# Reshaping a minibinder against TrmO

The target was the bacterial tRNA (N6-threonylcarbamoyladenosine(37)-N6)-methyltransferase TrmO.

Target sequence: MTNINFNPIGYIKSPFEKIEEIPPQSIYANDKKAIIEINQEYVDGLKGLDKLSHIIVLFYFNKSKDYSLITHTPWSKEKKGVFSTRSPRRPNAIGLSIVKLLKVTGNKVIIQGVDMLHGTPILDIKPYSKKLNP

Starting binder: FSWIEKLSVDEAKKFIDLLFNQLRILFKKKNKSAEDKKRIEEIFDMLHIASKKLLENGHEEDLLAWSRLYYYFYDRFQ

Here is the predicted structure of the unmutated complex.
Amino acid sequence: MTNINFNPIGYIKSPFEKIEEIPPQSIYANDKKAIIEINQEYVDGLKGLDKLSHIIVLFYFNKSKDYSLITHTPWSKEKKGVFSTRSPRRPNAIGLSIVKLLKVTGNKVIIQGVDMLHGTPILDIKPYSKKLNP
Amino acid sequence: FSWIEKLSVDEAKKFIDLLFNQLRILFKKKNKSAEDKKRIEEIFDMLHIASKKLLENGHEEDLLAWSRLYYYFYDRFQ
Repeated sequence: MTNINFNPIGYIKSPFEKIEEIPPQSIYANDKKAIIEINQEYVDGLKGLDKLSHIIVLFYFNKSKDYSLITHTPWSKEKKGVFSTRSPRRPNAIGLSIVKLLKVTGNKVIIQGVDMLHGTPILDIKPYSKKLNP
Repeated sequence: FSWIEKLSVDEAKKFIDLLFNQLRILFKKKNKSAEDKKRIEEIFDMLHIASKKLLENGHEEDLLAWSRLYYYFYDRFQ
């Protein structure tokens, strides 16, 4: 068996220290801003990113310690496997957010529609558009 | 809670915001009474109904942020 290890590509500076501070609004209506600071060794990977209106941010729920293979969704009491949900209490606590890209300057990626806590480790960034994500 | 099913999509969104604000207030209490715990359970039931309405009307993107808040409160209540 091969162990899997991820090195964060950067960290987010967000206005939210605690999850309950995050507004319960859609990411498209949420006007809160944050900065992803990319580690200098990965900055060249940002080339061309500034042409995008939206990006996918993959991050780690670093404060989630436990998991449950059976849970439910917010819209149903029906029990489901965790992979049919967005619960952060999953074996590998990888999070996914779609955010508006405001600006790329140096190693800083400035975004809007933020639902991540300050200090959250960023694992990857991918382009998002209707054409790329049908 | 059948009246929740009759809300418009916009009314349901506002109601969900209200429910999460009530959860924030209740979860700040150091000692929760039996009445507080019953109210929290009622709020989760109402969130199920209101969120289902949004899902059935194609508003799943609104539920992404709400799902994170839901699991935060639900896991801490257990």

All structures and binding effects here were computed, not measured.

## Helix 4 and its neighbours

The first candidate put valine in place of binder Leu69, which touched target Ile19, Glu20 and Pro24, and asparagine in place of binder Asp75, salt-bridged to target Arg89. No real effect on affinity was expected, so the starting design stayed. Val69 touched target Ile22, and Asn75 met Arg89 without the charge pair, suggesting that bridge was dispensable.

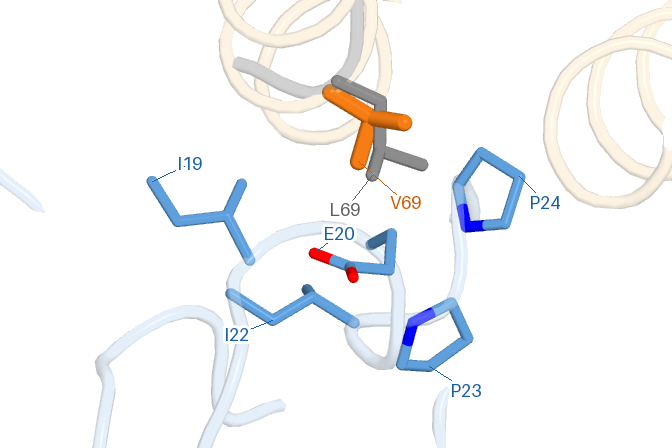
Valine (orange) in place of Leu69 (gray), with target Ile19, Glu20, Ile22 and Pro24 (blue). These views use one predicted model apiece and draw its polar contacts as dashes; a bond that most other predictions lack is treated as absent in the text.

Next came serine in place of Ala65, which grazed target Gln25, and isoleucine in place of Tyr74, which lay against target His72. The predicted takeaway was that binding deteriorated. No reliable pose emerged, perhaps because His72 favours an aromatic neighbour.

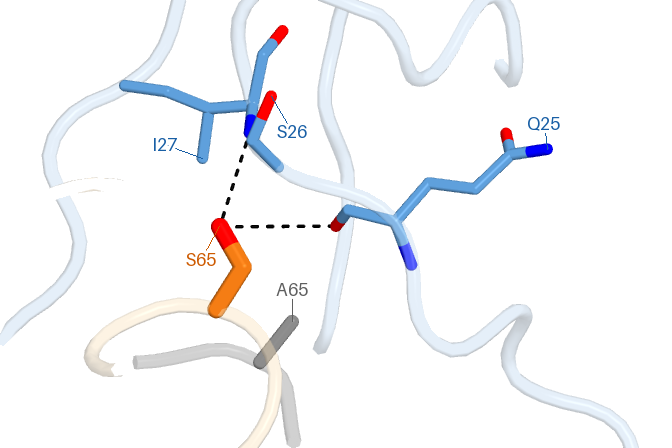
Serine in place of Ala65, with target Gln25, Ser26 and Ile27.

Binder Asp45 paired with target Lys77, while binder Tyr72 touched target Ile19 and hydrogen-bonded to Glu20. With asparagine in place of Asp45 and glutamine in place of Tyr72, predicted binding was reduced. The complex became uncertain; losing a charge pair or nonpolar cover for Ile19 could explain it.

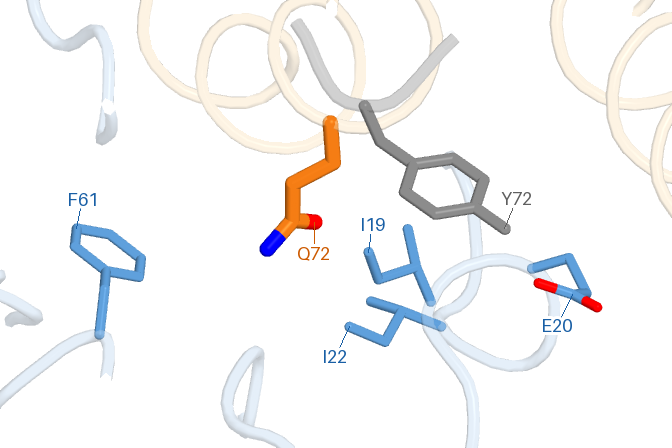
Glutamine in place of Tyr72, with target Ile19, Glu20, Ile22 and Phe61.

Histidine in place of Lys52 and methionine in place of Leu64 altered residues resting on target Trp75 and Arg86, respectively. My read of the prediction was probably no real difference, and neither was kept. His52 hydrogen-bonded to the Trp75 backbone without evident benefit, and Met64 retained its partner.

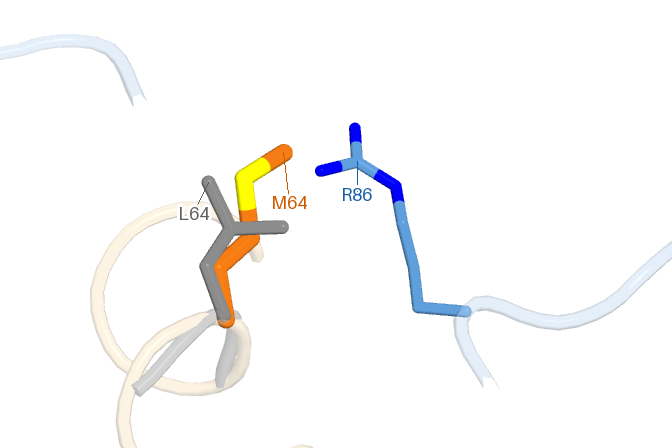
Methionine in place of Leu64, with target Arg86.

Binder Arg24 hydrogen-bonded to the target backbone at Glu20 and Ile22, while binder Arg68 lay on target Phe59 and Phe61 and paired with Asp115. Given glutamate in place of Arg24, asparagine in place of Arg68 and alanine in place of Tyr74, beside target His72, the candidate was expected to fall short of the best design so far. Its placement was unreliable. Removing both arginines near acidic target residues plausibly contributed, as might losing the ring.

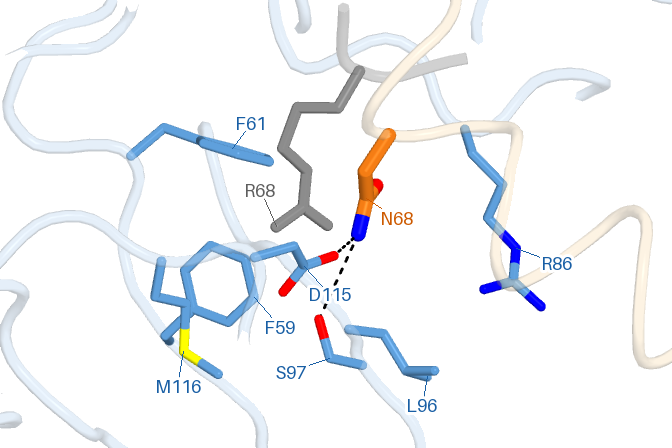
Asparagine in place of Arg68, with target Phe59, Phe61 and Asp115.

Aspartate in place of Tyr70, which hydrogen-bonded to target His72 and touched Pro74, came with phenylalanine in place of Tyr72, the partner of target Ile19 and Glu20. The change hurt predicted binding and left no trustworthy pose. I suspect a short, charged aspartate covered those target rings poorly.

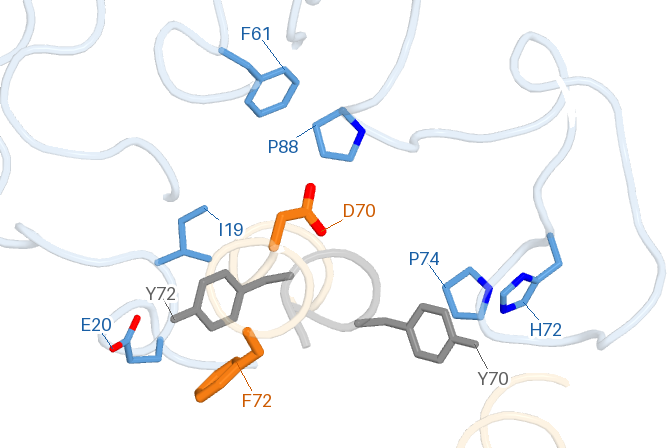
Aspartate in place of Tyr70 and phenylalanine in place of Tyr72, laid onto the earlier pose, with target Ile19, Glu20, His72 and Pro74.

## Around target Pro24 and Pro88

Methionine in place of Asp17 and tyrosine in place of Trp66 changed two residues touching target Pro24. The computed effect on affinity was beneficial, and both were carried forward. Tyr66 stayed on Pro24, Met17 and binder Ala65 settled against target Gln25, and binder His48 against target Pro74. An uncharged, flexible methionine may suit this surface better, though neither replacement was tried alone.

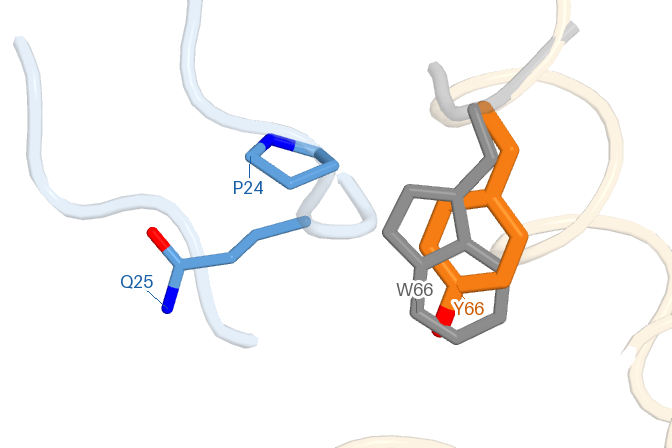
Tyrosine in place of Trp66, with target Pro24 and Gln25.

The next candidate had glutamate in place of Asp45, paired with target Lys77; threonine in place of Asp62, hydrogen-bonded to target Ser26; and aspartate in place of Tyr71, nestled among target His72, Pro74 and Arg86 through Pro88. In short, predicted binding deteriorated sharply. No dependable pose remained, and losing that widely connected ring seemed the likeliest cause.

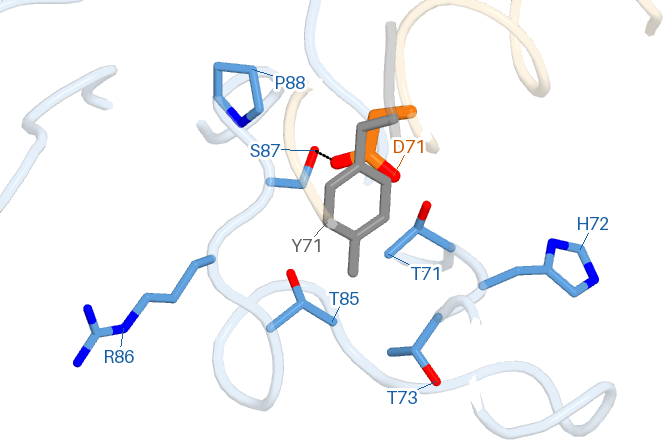
Aspartate in place of Tyr71, with target His72, Arg86, Ser87 and Pro88.

Binder Phe20, Phe73 and Asp75 touched target Pro24, Glu20 and Arg89, respectively. With valine in place of Phe20, isoleucine in place of Phe73 and glutamate in place of Asp75, modelled binding was greatly reduced. The binder could not be placed with confidence, possibly because smaller, branched side chains left gaps where the rings had been.

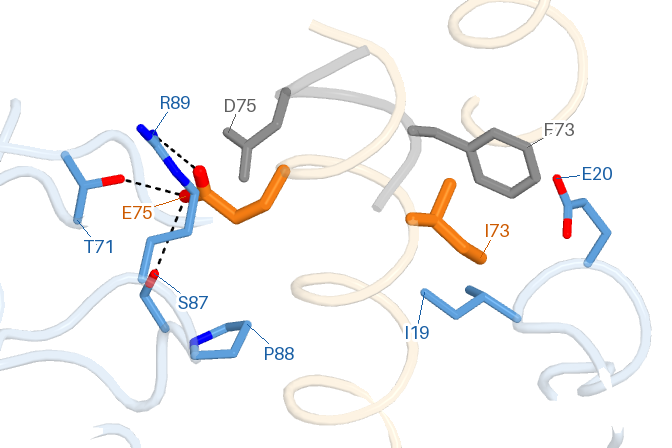
Glutamate in place of Asp75 and isoleucine in place of Phe73, with target Ile19, Glu20 and Arg89.

## The target's Trp75 loop and adjoining surface

Glutamine in place of His48, which touched target Pro74 and Lys77, accompanied threonine in place of Ser51, on target Trp75. I read the prediction as a probable gain in affinity, and both were kept. Gln48 ran along target Trp75, Ser76 and Lys77 while Thr51 stayed on Trp75, perhaps fitting the loop more closely.

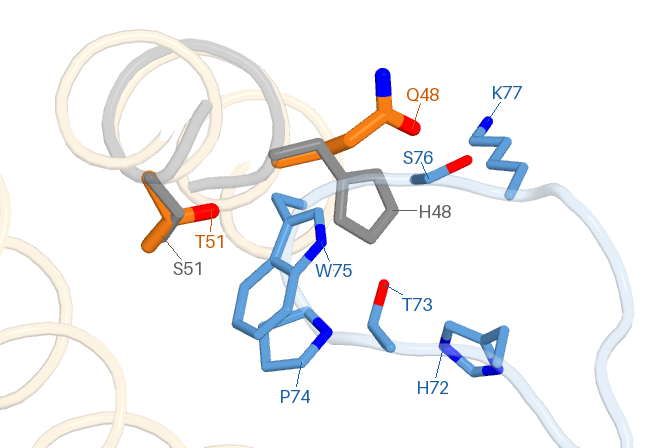
Glutamine in place of His48 and threonine in place of Ser51, with target Pro74 through Lys77.

Given histidine in place of Gln48 and methionine in place of Thr51 on that loop, plus tyrosine in place of Phe73 against target Glu20, the next candidate was expected to trail the best design so far. His48 returned to target Pro74 and Lys77, and Met51 touched Pro74 and Trp75. Tyr73 only brushed Glu20, and binder Arg24 lost its hydrogen bond to target Ile22, so either patch could have been responsible.

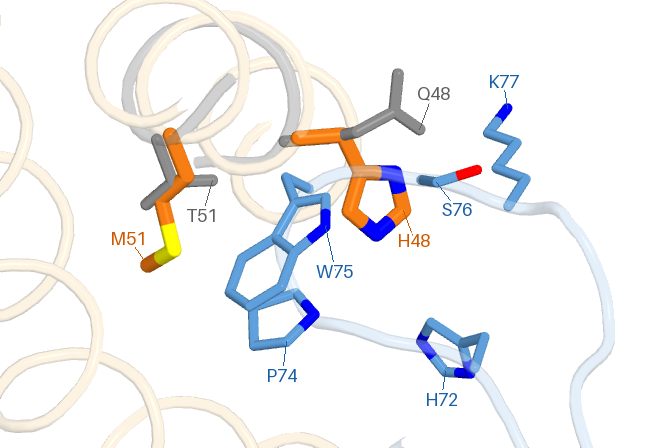
Histidine in place of Gln48 and methionine in place of Thr51, with target Pro74 through Lys77.

Serine in place of Tyr74 and tryptophan in place of Asp75 altered the partners of target His72 and Arg89. The change badly hurt predicted binding, leaving the pose unresolved. Again the ring at binder position 74 was gone, though tryptophan might also have crowded Arg89.

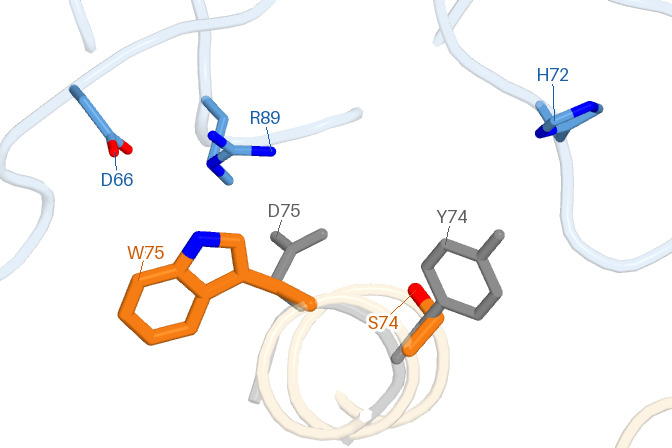
Tryptophan in place of Asp75 and serine in place of Tyr74, with target His72 and Arg89.

Then came serine in place of Gln48, on the target's Trp75 loop; tyrosine in place of Arg68, on target Phe59, Phe61 and Asp115; and tryptophan in place of Leu69, on target Ile19, Glu20 and Pro24. The expected effect on affinity was detrimental. Ser48 hydrogen-bonded to the Trp75 backbone and both new rings reached Ile19, but the Asp115 hydrogen bond vanished and binder Phe20 left Pro24. The added bulk may have shifted the binder.

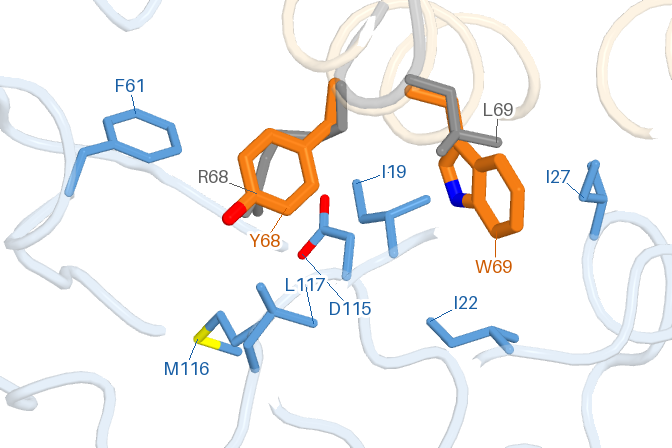
Tyrosine in place of Arg68 and tryptophan in place of Leu69, with target Ile19, Ile22, Phe61 and Asp115.

Phenylalanine in place of Tyr66, on target Pro24, was paired with isoleucine in place of Phe73, on target Glu20. The upshot was a steep deterioration in predicted binding. Without a credible pose I could not separate the lost hydroxyl from the lost ring.

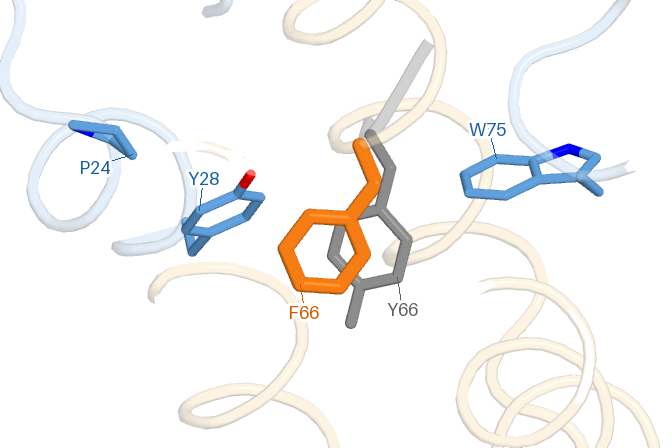
Phenylalanine in place of Tyr66, with target Pro24, Tyr28 and Trp75.

Another candidate put phenylalanine in place of Gln48, on the target's Trp75 loop, with phenylalanine in place of Tyr72 and threonine in place of Phe73, both against target Glu20. With these applied, computed binding was much reduced and the pose doubtful. Replacing Phe73 had become a recurring feature of the losses, hinting that its ring mattered.

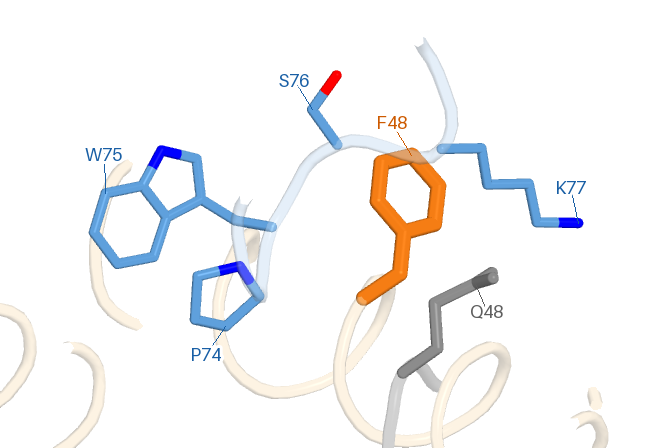
Phenylalanine in place of Gln48, with target Pro74 through Lys77.

Methionine in place of Gln48, on the same loop, came with alanine in place of Leu69, against target Ile19, Glu20 and Pro24. The prediction suggested no real difference, and neither was adopted. Met48 kept glutamine's contacts, while Ala69 touched only Pro24. Position 48 may value length and flexibility, and position 69 apparently needed little bulk.

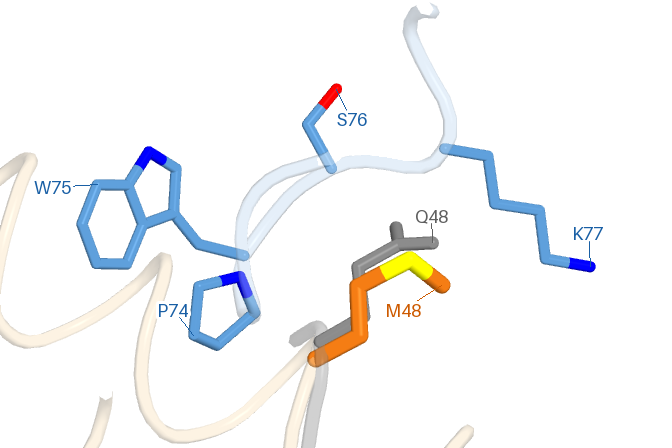
Methionine in place of Gln48, with target Pro74 through Lys77.

## Around target Pro88, Trp75 and Ile19

Binder Thr51 touched target Trp75, Tyr71 hydrogen-bonded to the target His72 backbone beside Pro74 and Pro88, and Tyr72 met target Ile19 and Glu20. Given alanine in place of Thr51, tryptophan in place of Tyr71 and leucine in place of Tyr72, the candidate was expected to far surpass the best design so far, and all three were kept. Ala51 stayed on Trp75, Leu72 on Ile19, and Trp71 covered target His72, Pro74 and Arg86 through Pro88. Binder Lys13 and Met17 also reached target Tyr28. Broader nonpolar packing may have outweighed the lost tyrosine hydrogen bonds, though no single replacement could be credited.

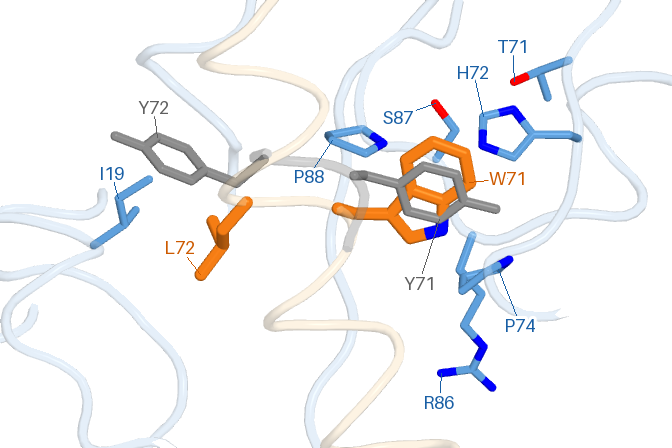
Tryptophan in place of Tyr71 and leucine in place of Tyr72, with target Ile19, His72, Pro74 and Pro88.

Methionine in place of Leu55, on target Trp75, joined glutamine in place of His59, which had no steady partner, and alanine in place of Arg76, on target Ile19. The change was predicted to be about neutral for binding and was not kept. Met55 still met Trp75, binder Tyr66 no longer did, and Ala76 merely grazed Ile19. The contacts did not explain why those losses cost so little.

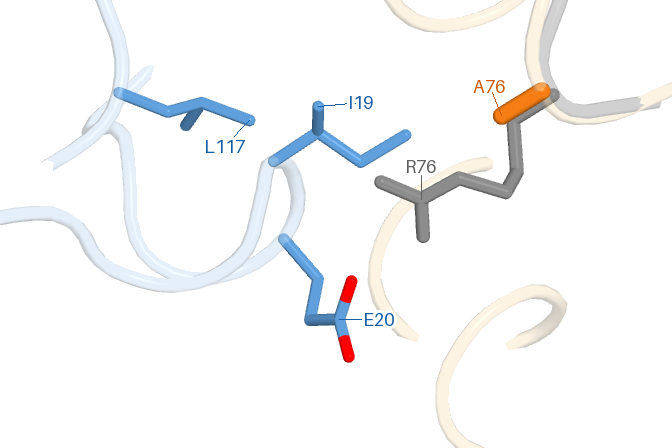
Alanine in place of Arg76, with target Ile19, Glu20 and Leu117.

## The whole interface

The best design overall carried Met17, Gln48, Ala51, Tyr66, Trp71 and Leu72, and was predicted to bind far better than the start, with a confidently modelled interface.

Final binder: FSWIEKLSVDEAKKFIMLLFNQLRILFKKKNKSAEDKKRIEEIFDMLQIAAKKLLENGHEEDLLAYSRLYWLFYDRFQ

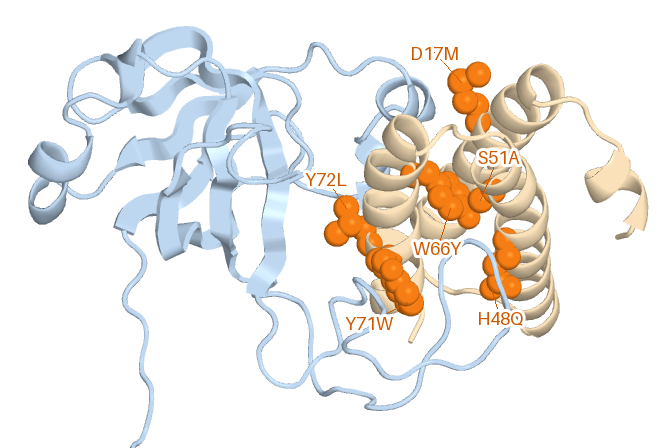
The final complex, with the target pale blue, the binder pale orange and side chains that differ from the start as orange spheres.

The predictions favoured an aromatic face on binder helix 4: Tyr70 and Tyr74 against target His72, Trp71 across target Pro74 and Pro88, and Tyr66 hydrogen-bonding to the Pro74 backbone. They favoured nonpolar Leu72 and Phe73 on target Ile19, and Met17 and Phe20 around target Pro24. The target's Trp75 loop suited a flexible glutamine or methionine at binder position 48 and a small residue at 51. Binder Arg68, Asp45 and Asp75 paired with target Asp115, Lys77 and Arg89, though the last charge seemed optional.

The predictions disfavoured candidates that put aspartate at binder position 70 or 71, replaced Arg68, Phe73 or Tyr74, or placed large side chains at 51, 69 or 75. Because replacements always came in groups, each of these preferences remained an inference.